# Side-chain changes in a minibinder against a PadR regulator

The target is the PadR family transcriptional regulator (regulatory protein PadR) from Actinomycetes.

Target sequence: MDSDRRAQWLRGVLAPCVLALLARRESYGYELARELAAAGLGEIPGGTLYPLLLRLERDHLVESVWREGTTGPARKYYRATTAGRRALRELTADWEVFSRGVASILGKGQA

Starting minibinder sequence: DPFRRFAETLKDPEAADRYYNLIDYFLYRKKKYQATGDPSLLSPAFFERILRELREVKDEAPPEGRPLAEEVLRALEEVKRRAQQ

A model of the two together, with the target as the first chain:
């Protein structure tokens, strides 16, 4: 997929994706970026990912804690809050309806 | 804002992660220092560590990012100077 197109489409759904990963287990920025890439969403620029994490925390959808690393400096870990998990359920339901609509229209163009 | 501008030059996800973690940690301690007055939060030892790590990030940055990293370093040095008056 063209990287510019991927970035354009991802702009609307990156927050739910990050929130979903953090609802499964706590994580930190580099690990999140690797998981998103492994899911086929491409390399997420740090200038996109870290402001998003800050916004999610400011909105109380995630929270963070500083943990001492075994081989390095303290690292900031994030996890979904109760409010974040609730928001994730709503966002997931909304996305399912929206994405089915998009897929239906795109399928008409091909068929 | 030199913190954001420098961050945008870091194409390597691991370098970006290291930088954002450094800046978040600095801001966390600064906020606590402002709230409590505890001098250990912005001690000379703390600044020695954070500035050393930031210089390492600068040295690994693309050439176009290095002047911006110098701006970030200067901003932190100013906070150090004011905290240690």
């Amino acid at each position: 997929m063209d990287s510019d197109r991927r970035a354009q489409w991802l702009r609307g759904v990156l927050a739910p994706c990050v929130l979903a990963l953090l609802a499964r287990r706590e994580s930190y920025g580099y690990e999140l970026a690797r998981e998103l890439a492994a899911a086929g969403l491409g390399e997420i620029p740090g200038g996109t990912l870290y402001p998003l994490l800050l916004r999610l925390e400011r909105d109380h959808l995630v929270e963070s804690v500083w943990r001492e690393g075994t081989t390095g400096p303290a690292r900031k870990y994030y996890r979904a809050t109760t409010a974040g998990r609730r928001a994730l359920r709503e966002l997931t339901a909304d996305w399912e309806v929206f994405s089915r609509g998009v897929a239906s229209i795109l399928g008409k163009g091909q068929a | 804002d030199p913190f954001r501008r420098f961050a945008e030059t870091l194409k390597d996800p691991e370098a970006a992660d290291r930088y954002y973690n450094l800046i978040d940690y600095f801001l966390y301690r600064k906020k606590k220092y402002q709230a409590t007055g505890d001098p250990s939060l912005l001690s000379p030892a703390f600044f020695e560590r954070i500035l050393r790590e930031l210089r390492e990030v600068k040295d690994e940055a693309p050439p176009e990012g290095r002047p911006l990293a110098e701006e970030v370093l200067r901003a932190l040095e100013e906070v150090k100077r004011r905290a240690q008056q």

All structures and binding effects described here are inferred by computation, not observed in experiments.

## 1. D17W and Y28F

D17W and Y28F, both in binder helix 2, bring a predicted gain. D17 had a salt bridge to target R75 and hydrogen bonds to target Y50 and the Y30 backbone. Tryptophan gives these up but still touches both tyrosines, extending across target G29, G46 and L49. F28 keeps its predecessor's contact with target W66, and binder D24 gains a hydrogen bond to target Y50. Broader nonpolar burial probably helps, although neither change is tested alone. This design becomes the parent.

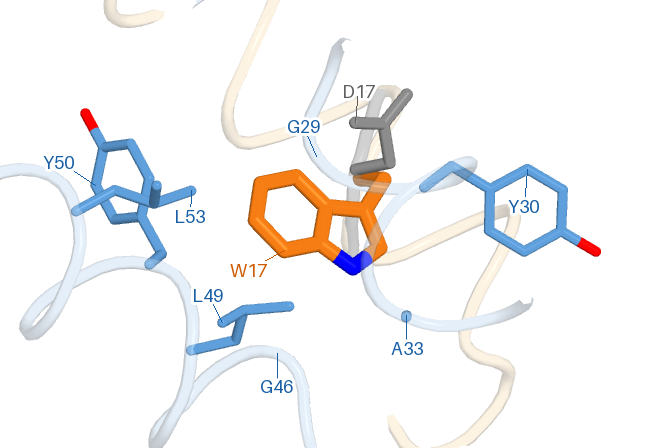
D17W, with the old side chain gray, the new one orange, and target residues including Y30, L49 and Y50 blue. These views use one predicted model apiece and draw its polar contacts as dashes; the text goes by what most predictions agree on, which may be fewer bonds.

## 2. P13R, Y25K and E53L

With P13R and Y25K in helix 2 and E53L in helix 3, the design is predicted to bind worse. In the parent, P13 meets target E43, E53 meets target P73, and Y25 lies against target W66 and A74 while hydrogen-bonding to target E68. Losing that ring may matter, but the new complex is too uncertain to tell. The parent stands.

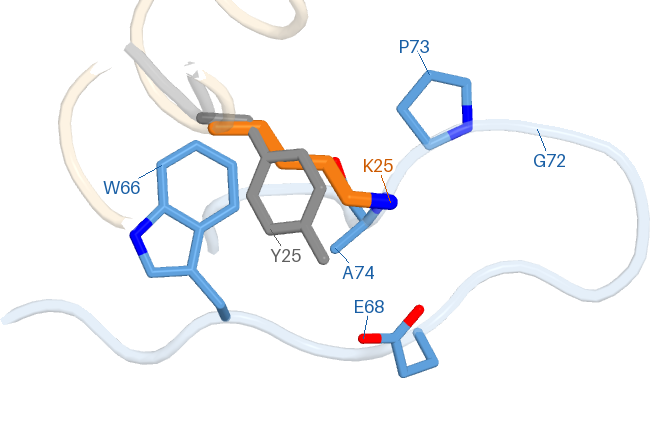
Y25K overlaid on the parent's pose, near target W66, E68 and A74.

## 3. W17N and I50Y

W17N and I50Y produce a large predicted loss and are discarded. No reliable binding geometry emerges. Small, polar asparagine presumably cannot cover the surface around target Y30 and Y50 as tryptophan does. Binder I50, in helix 3, has no stable target contact, though replacing it could act indirectly.

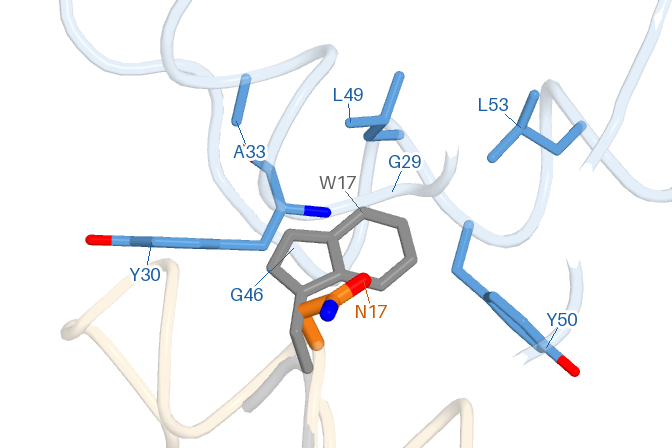
W17N among target Y30, G46, L49 and Y50.

## 4. P13V, Y20R and D24N

The modelled interface deteriorates with P13V, Y20R and D24N, all in helix 2. V13 only grazes target E43, and R20 lacks the tyrosine's hydrogen bond to the target G47 backbone. Uncharged N24 still touches target W66 but forfeits the salt bridge to target K76 and the hydrogen bond to target Y50. These polar losses plausibly explain the result, and the parent is kept.

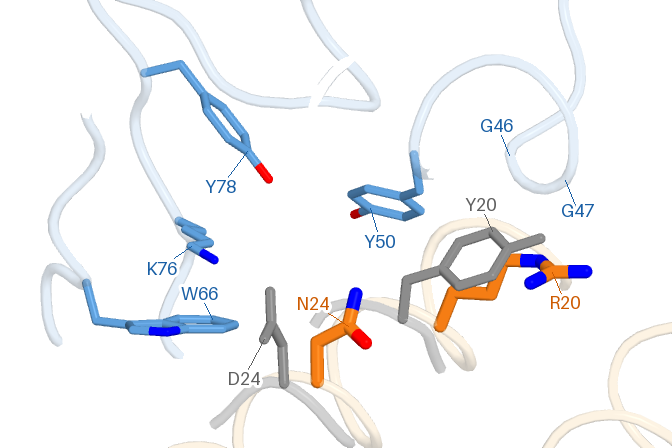
D24N and Y20R beside target G47, Y50, W66 and K76.

## 5. P13E and N21S

P13E with N21S is predicted to be deleterious and is not retained. E13 gains a hydrogen bond to the target G46 backbone. Farther along helix 2, however, N21 had bonded to the backbone of target A74 and K76, whereas serine merely brushes that region, probably because it is too short.

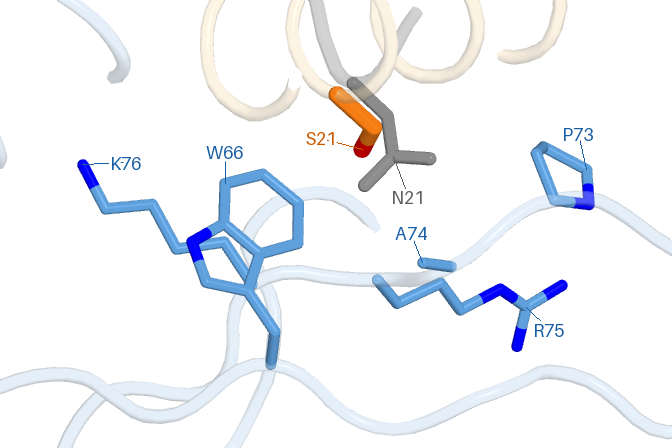
N21S facing target A74, R75 and K76.

## 6. D24M and F28I

D24M and F28I give a design predicted to bind much worse, so the parent stays. The binder cannot be placed with confidence. Methionine cannot reproduce the salt bridge to target K76, and isoleucine offers target W66 no aromatic ring; either could contribute.

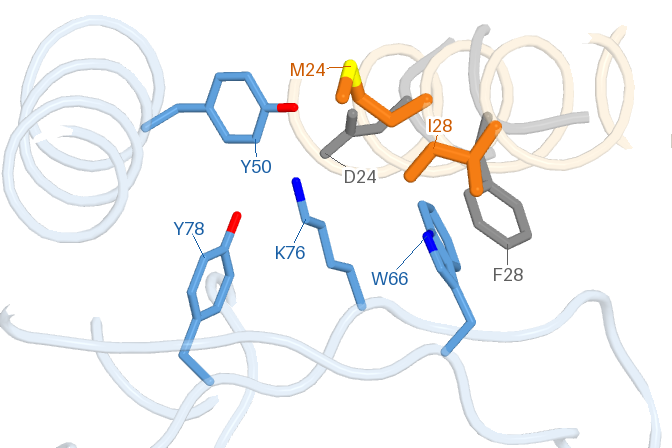
D24M and F28I near target Y50, W66 and K76.

## 7. W17L and F28I

A large predicted loss follows W17L and F28I, which are dropped. Both preserve hydrophobicity while removing rings that met target Y30 and Y50 or target W66. Size and shape may therefore matter beyond nonpolar character, though no dependable structure confirms this.

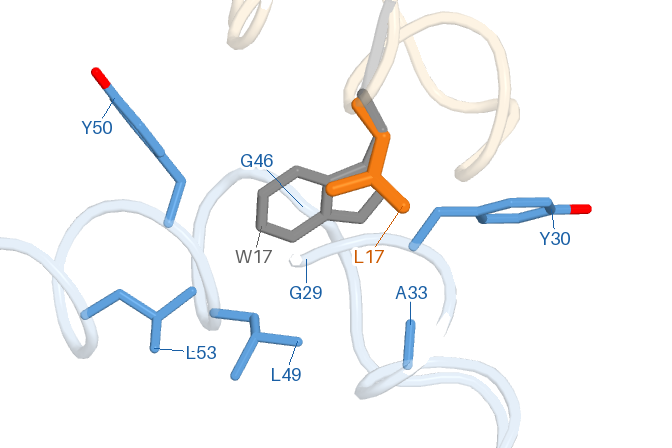
W17L superimposed on the parent's pose, near target Y30, L49 and Y50.

## 8. K11E, N21Y and R49Y

Together, K11E, N21Y and R49Y are predicted to be deleterious, leaving the parent in place. Binder K11, in a loop, has no persistent target contact, and R49, in helix 3, only skims target G72 and P73. Tyrosine may be too bulky where N21 bonds to the target backbone, but the new arrangement is unresolved.

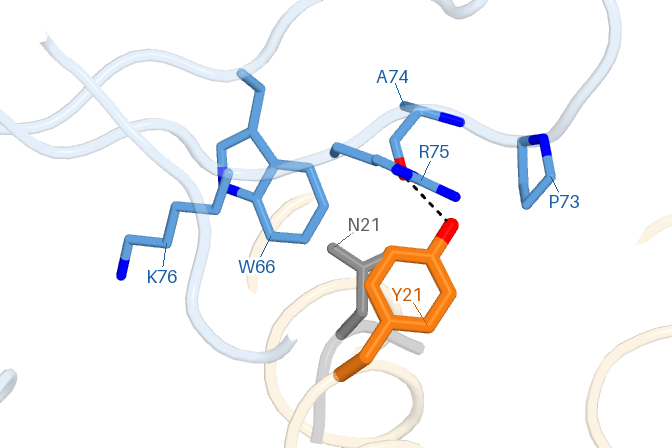
N21Y beside target W66, A74 and K76.

## 9. Y20F, D24E and Y25E

The modelled interface deteriorates sharply with Y20F, D24E and Y25E, and the set is rejected. F20 lacks the hydroxyl for bonding to the target G47 backbone, E24 lengthens the acid facing target K76, and E25 removes a ring from beside target W66. Without a trustworthy pose or separate tests, their effects cannot be apportioned.

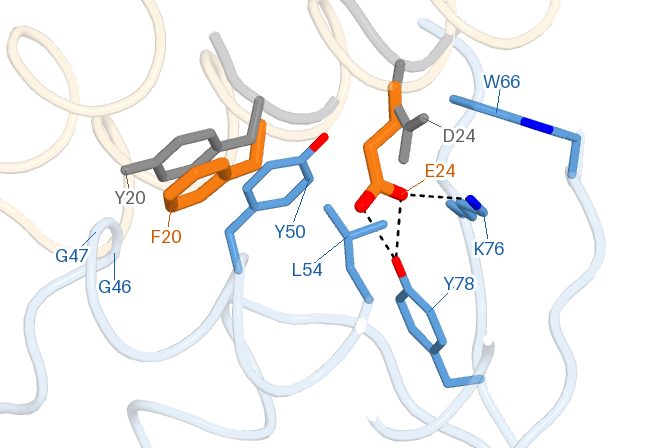
D24E and Y20F with target G47, Y50, W66 and K76.

## 10. W17M and Y25I

The design carrying W17M and Y25I is predicted to bind worse and is set aside. Its placement is uncertain. Flexible methionine may substitute poorly for the broad indole against target Y30 and Y50, while isoleucine cannot hydrogen-bond to target E68 as Y25 does.

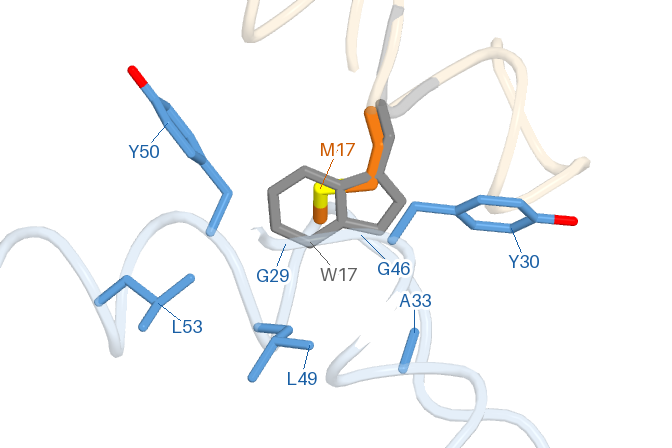
W17M laid onto the parent's pose, among target Y30, G46 and Y50.

## 11. R4L and E56R

The modelled interface improves with R4L and E56R. In helix 1, R4 had no lasting target contact, but leucine settles against target Y50, plausibly extending the nonpolar cover of that ring. Binder Y20 gains a hydrogen bond to the target G46 backbone, while Y25 loses its bond to target E68. Position 56, in helix 3, makes no consistent contact before or after. Both changes enter the parent.

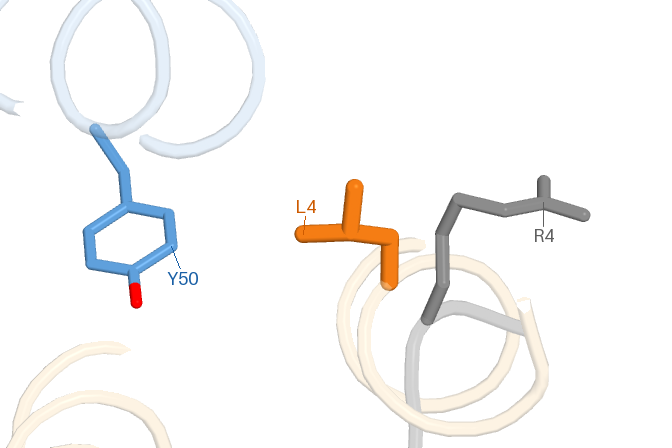
R4L next to target Y50.

## 12. E14D and D24Q

E14D and D24Q are predicted to be strongly deleterious and are not adopted. Position 14, in helix 2, still touches target Y30. Q24 keeps contact with target W66 but loses the links to target Y50 and K76, and binder N21 loses its bond to the K76 backbone. The same losses accompanied N24, suggesting that an amide cannot replace the charge.

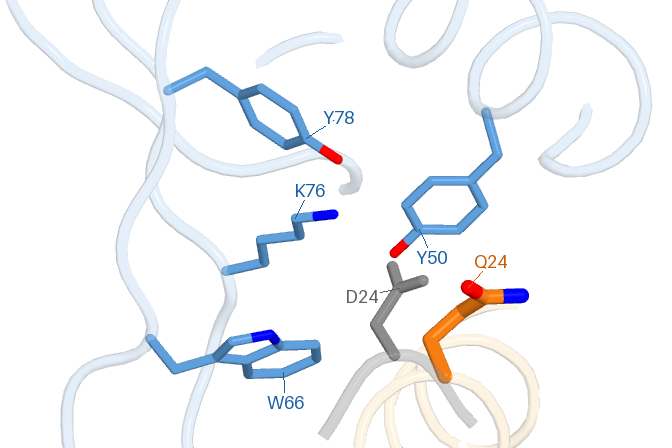
D24Q facing target Y50, W66 and K76.

## 13. E14W and D24E

E14W and D24E yield a predicted gain and define the new parent. W14 maintains contact with target Y30, now offering an aromatic surface. E24 preserves the salt bridge to target K76 and contact with target W66, though not the bond to target Y50. Binder W17 trades target G46, L49 and L53 for Y28 and R75. Neither change can be credited alone, but the longer acid, also present in design 9, is evidently tolerated here.

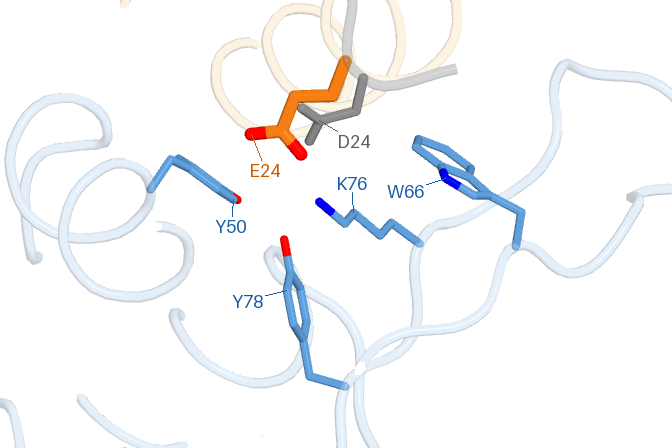
D24E alongside target Y50, W66 and K76.

## 14. W14I and A16H

After W14I and A16H, the design is predicted to bind much worse, and the parent holds. Isoleucine removes the ring beside target Y30. Histidine may crowd the spot where A16, in helix 2, lightly meets target G46 and Y50, although the complex is too poorly defined to show this.

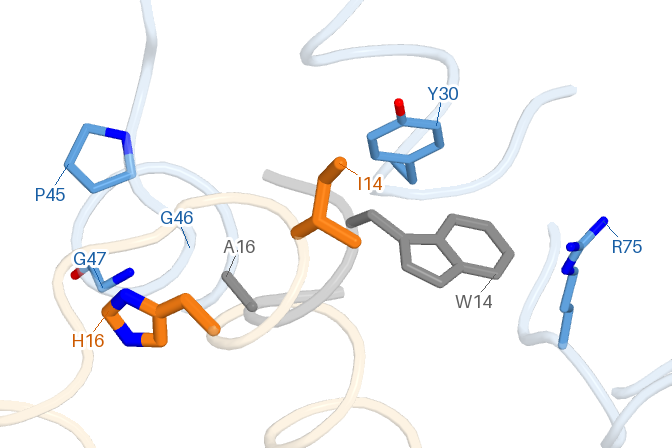
W14I and A16H near target Y30, P45 and G46.

## 15. A16L and E24Y

A16L and E24Y cause a large predicted loss and are abandoned. No convincing pose results. Leucine adds bulk near target G46, and tyrosine removes the charge paired with target K76, so crowding and lost attraction are both possible causes.

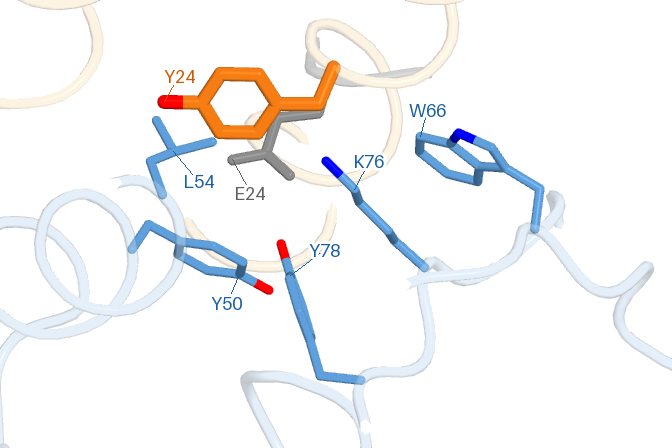
E24Y beside target Y50, W66 and K76.

## 16. K11I and P13F

With K11I and P13F, the modelled interface deteriorates greatly, and neither is kept. In the parent, K11 grazes target E43, and P13 rests against target Y30 and E43. Compact proline may suit this early helical position better than phenylalanine, but the uncertain geometry leaves the cause open.

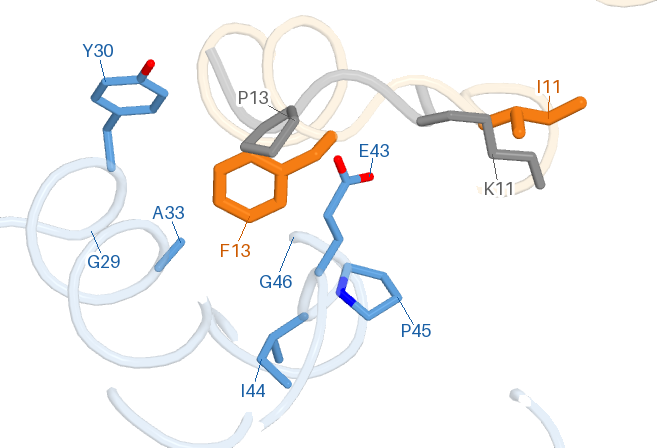
P13F and K11I near target Y30, E43 and P45.

## 17. W14R, Y19M and R49V

W14R, Y19M and R49V bring a large predicted gain, and all are carried forward. V49 makes a nonpolar contact with target P73, which arginine did not steadily engage. R14 still lies against target Y30, and position 19, in helix 2, remains without a stable target contact. Binder L4 regains target Y50, while W17 returns to target G46 and L49, leaving Y28 and R75. Better overall seating may explain the gain, but no single change is isolated.

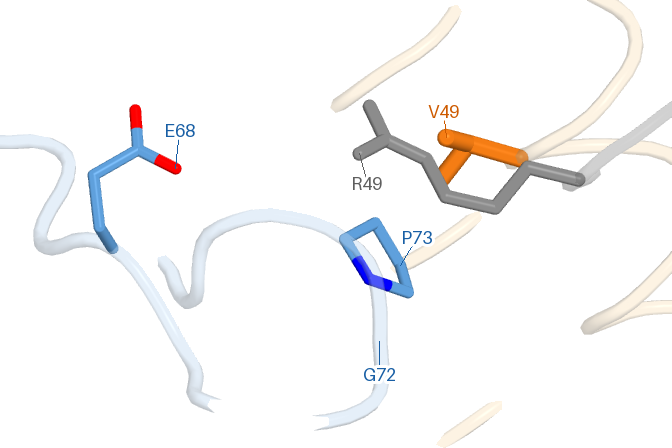
R49V beside target E68, G72 and P73.

## 18. P13M, Y20S and E24M

P13M, Y20S and E24M are predicted to be highly deleterious, so the parent is unchanged. P13M alters a contact with target Y30, and serine removes the ring covering target G46 and Y50. Methionine cannot replace E24, which in this parent bonds to both target Y50 and K76. These are likely costs, though no reliable complex shows them.

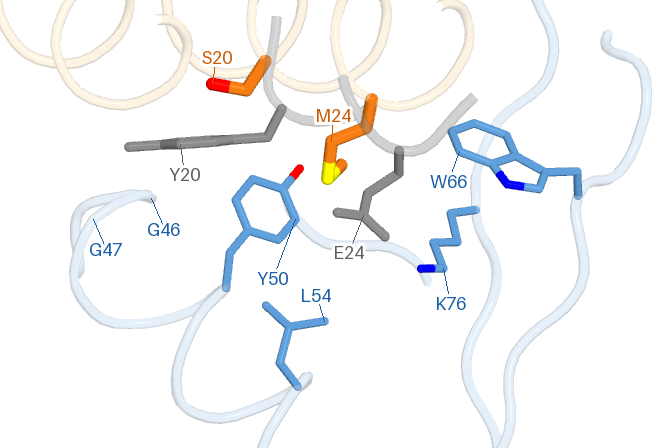
E24M and Y20S with target G46, Y50 and K76.

## 19. P13Y, E24H and F28Q

The design with P13Y, E24H and F28Q is predicted to bind far worse and is also discarded. Its orientation is unsettled. Added bulk near target Y30, loss of the acid at target K76 and a polar amide beside target W66 could each contribute.

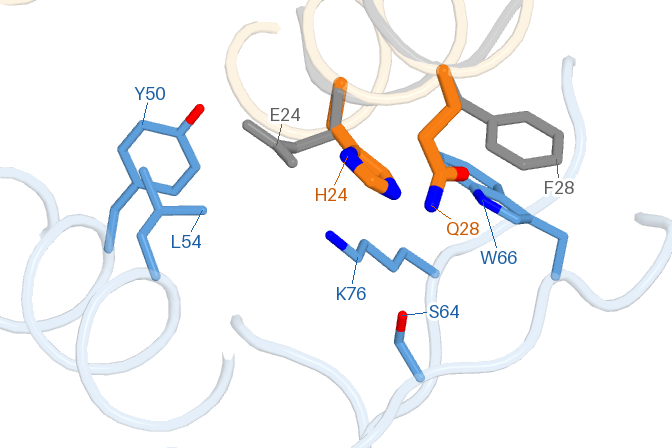
E24H and F28Q overlaid on the parent's pose, near target Y50, W66 and K76.

## What the target wants from a binder

Design 17 is the best overall, with a confidently modelled interface and far better predicted binding than the start. It carries R4L, E14R, D17W, Y19M, D24E, Y28F, R49V and E56R.

Final sequence: DPFLRFAETLKDPRAAWRMYNLIEYFLFRKKKYQATGDPSLLSPAFFEVILRELRRVKDEAPPEGRPLAEEVLRALEEVKRRAQQ

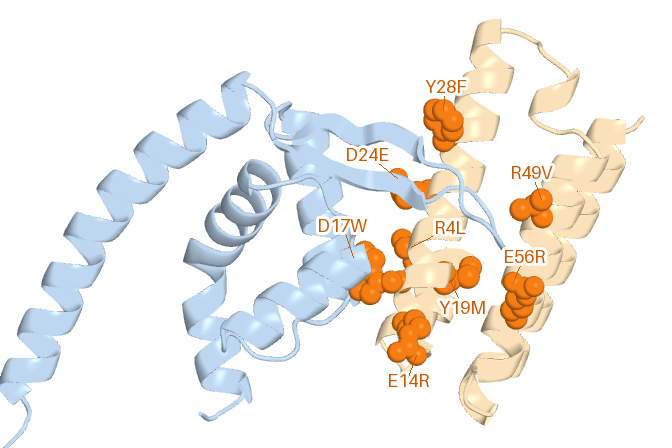
The final complex, with the target pale blue, the binder pale orange and side chains that differ from the start as orange spheres.

The predictions favor an interface carried by binder helix 2. Position 17 suits a broad tryptophan spanning target Y30, G46, L49 and Y50. Tyrosine at 20 and asparagine at 21 supply hydrogen bonds to the target backbone, an acid at 24 pairs with target K76, and aromatic rings at 25 and 28 meet target W66. At the edges, the favored design places P13 and R14 against target Y30, with nonpolar L4 and V49 against target Y50 and P73, respectively.

The predictions disfavor smaller residues at binder position 17, loss of the negative charge at 24, nonaromatic residues at 25 or 28, extra bulk at 16, and replacement of P13, Y20 or N21. Because every design combines changes, these preferences remain inferences, best supported where they recur, at positions 17 and 24.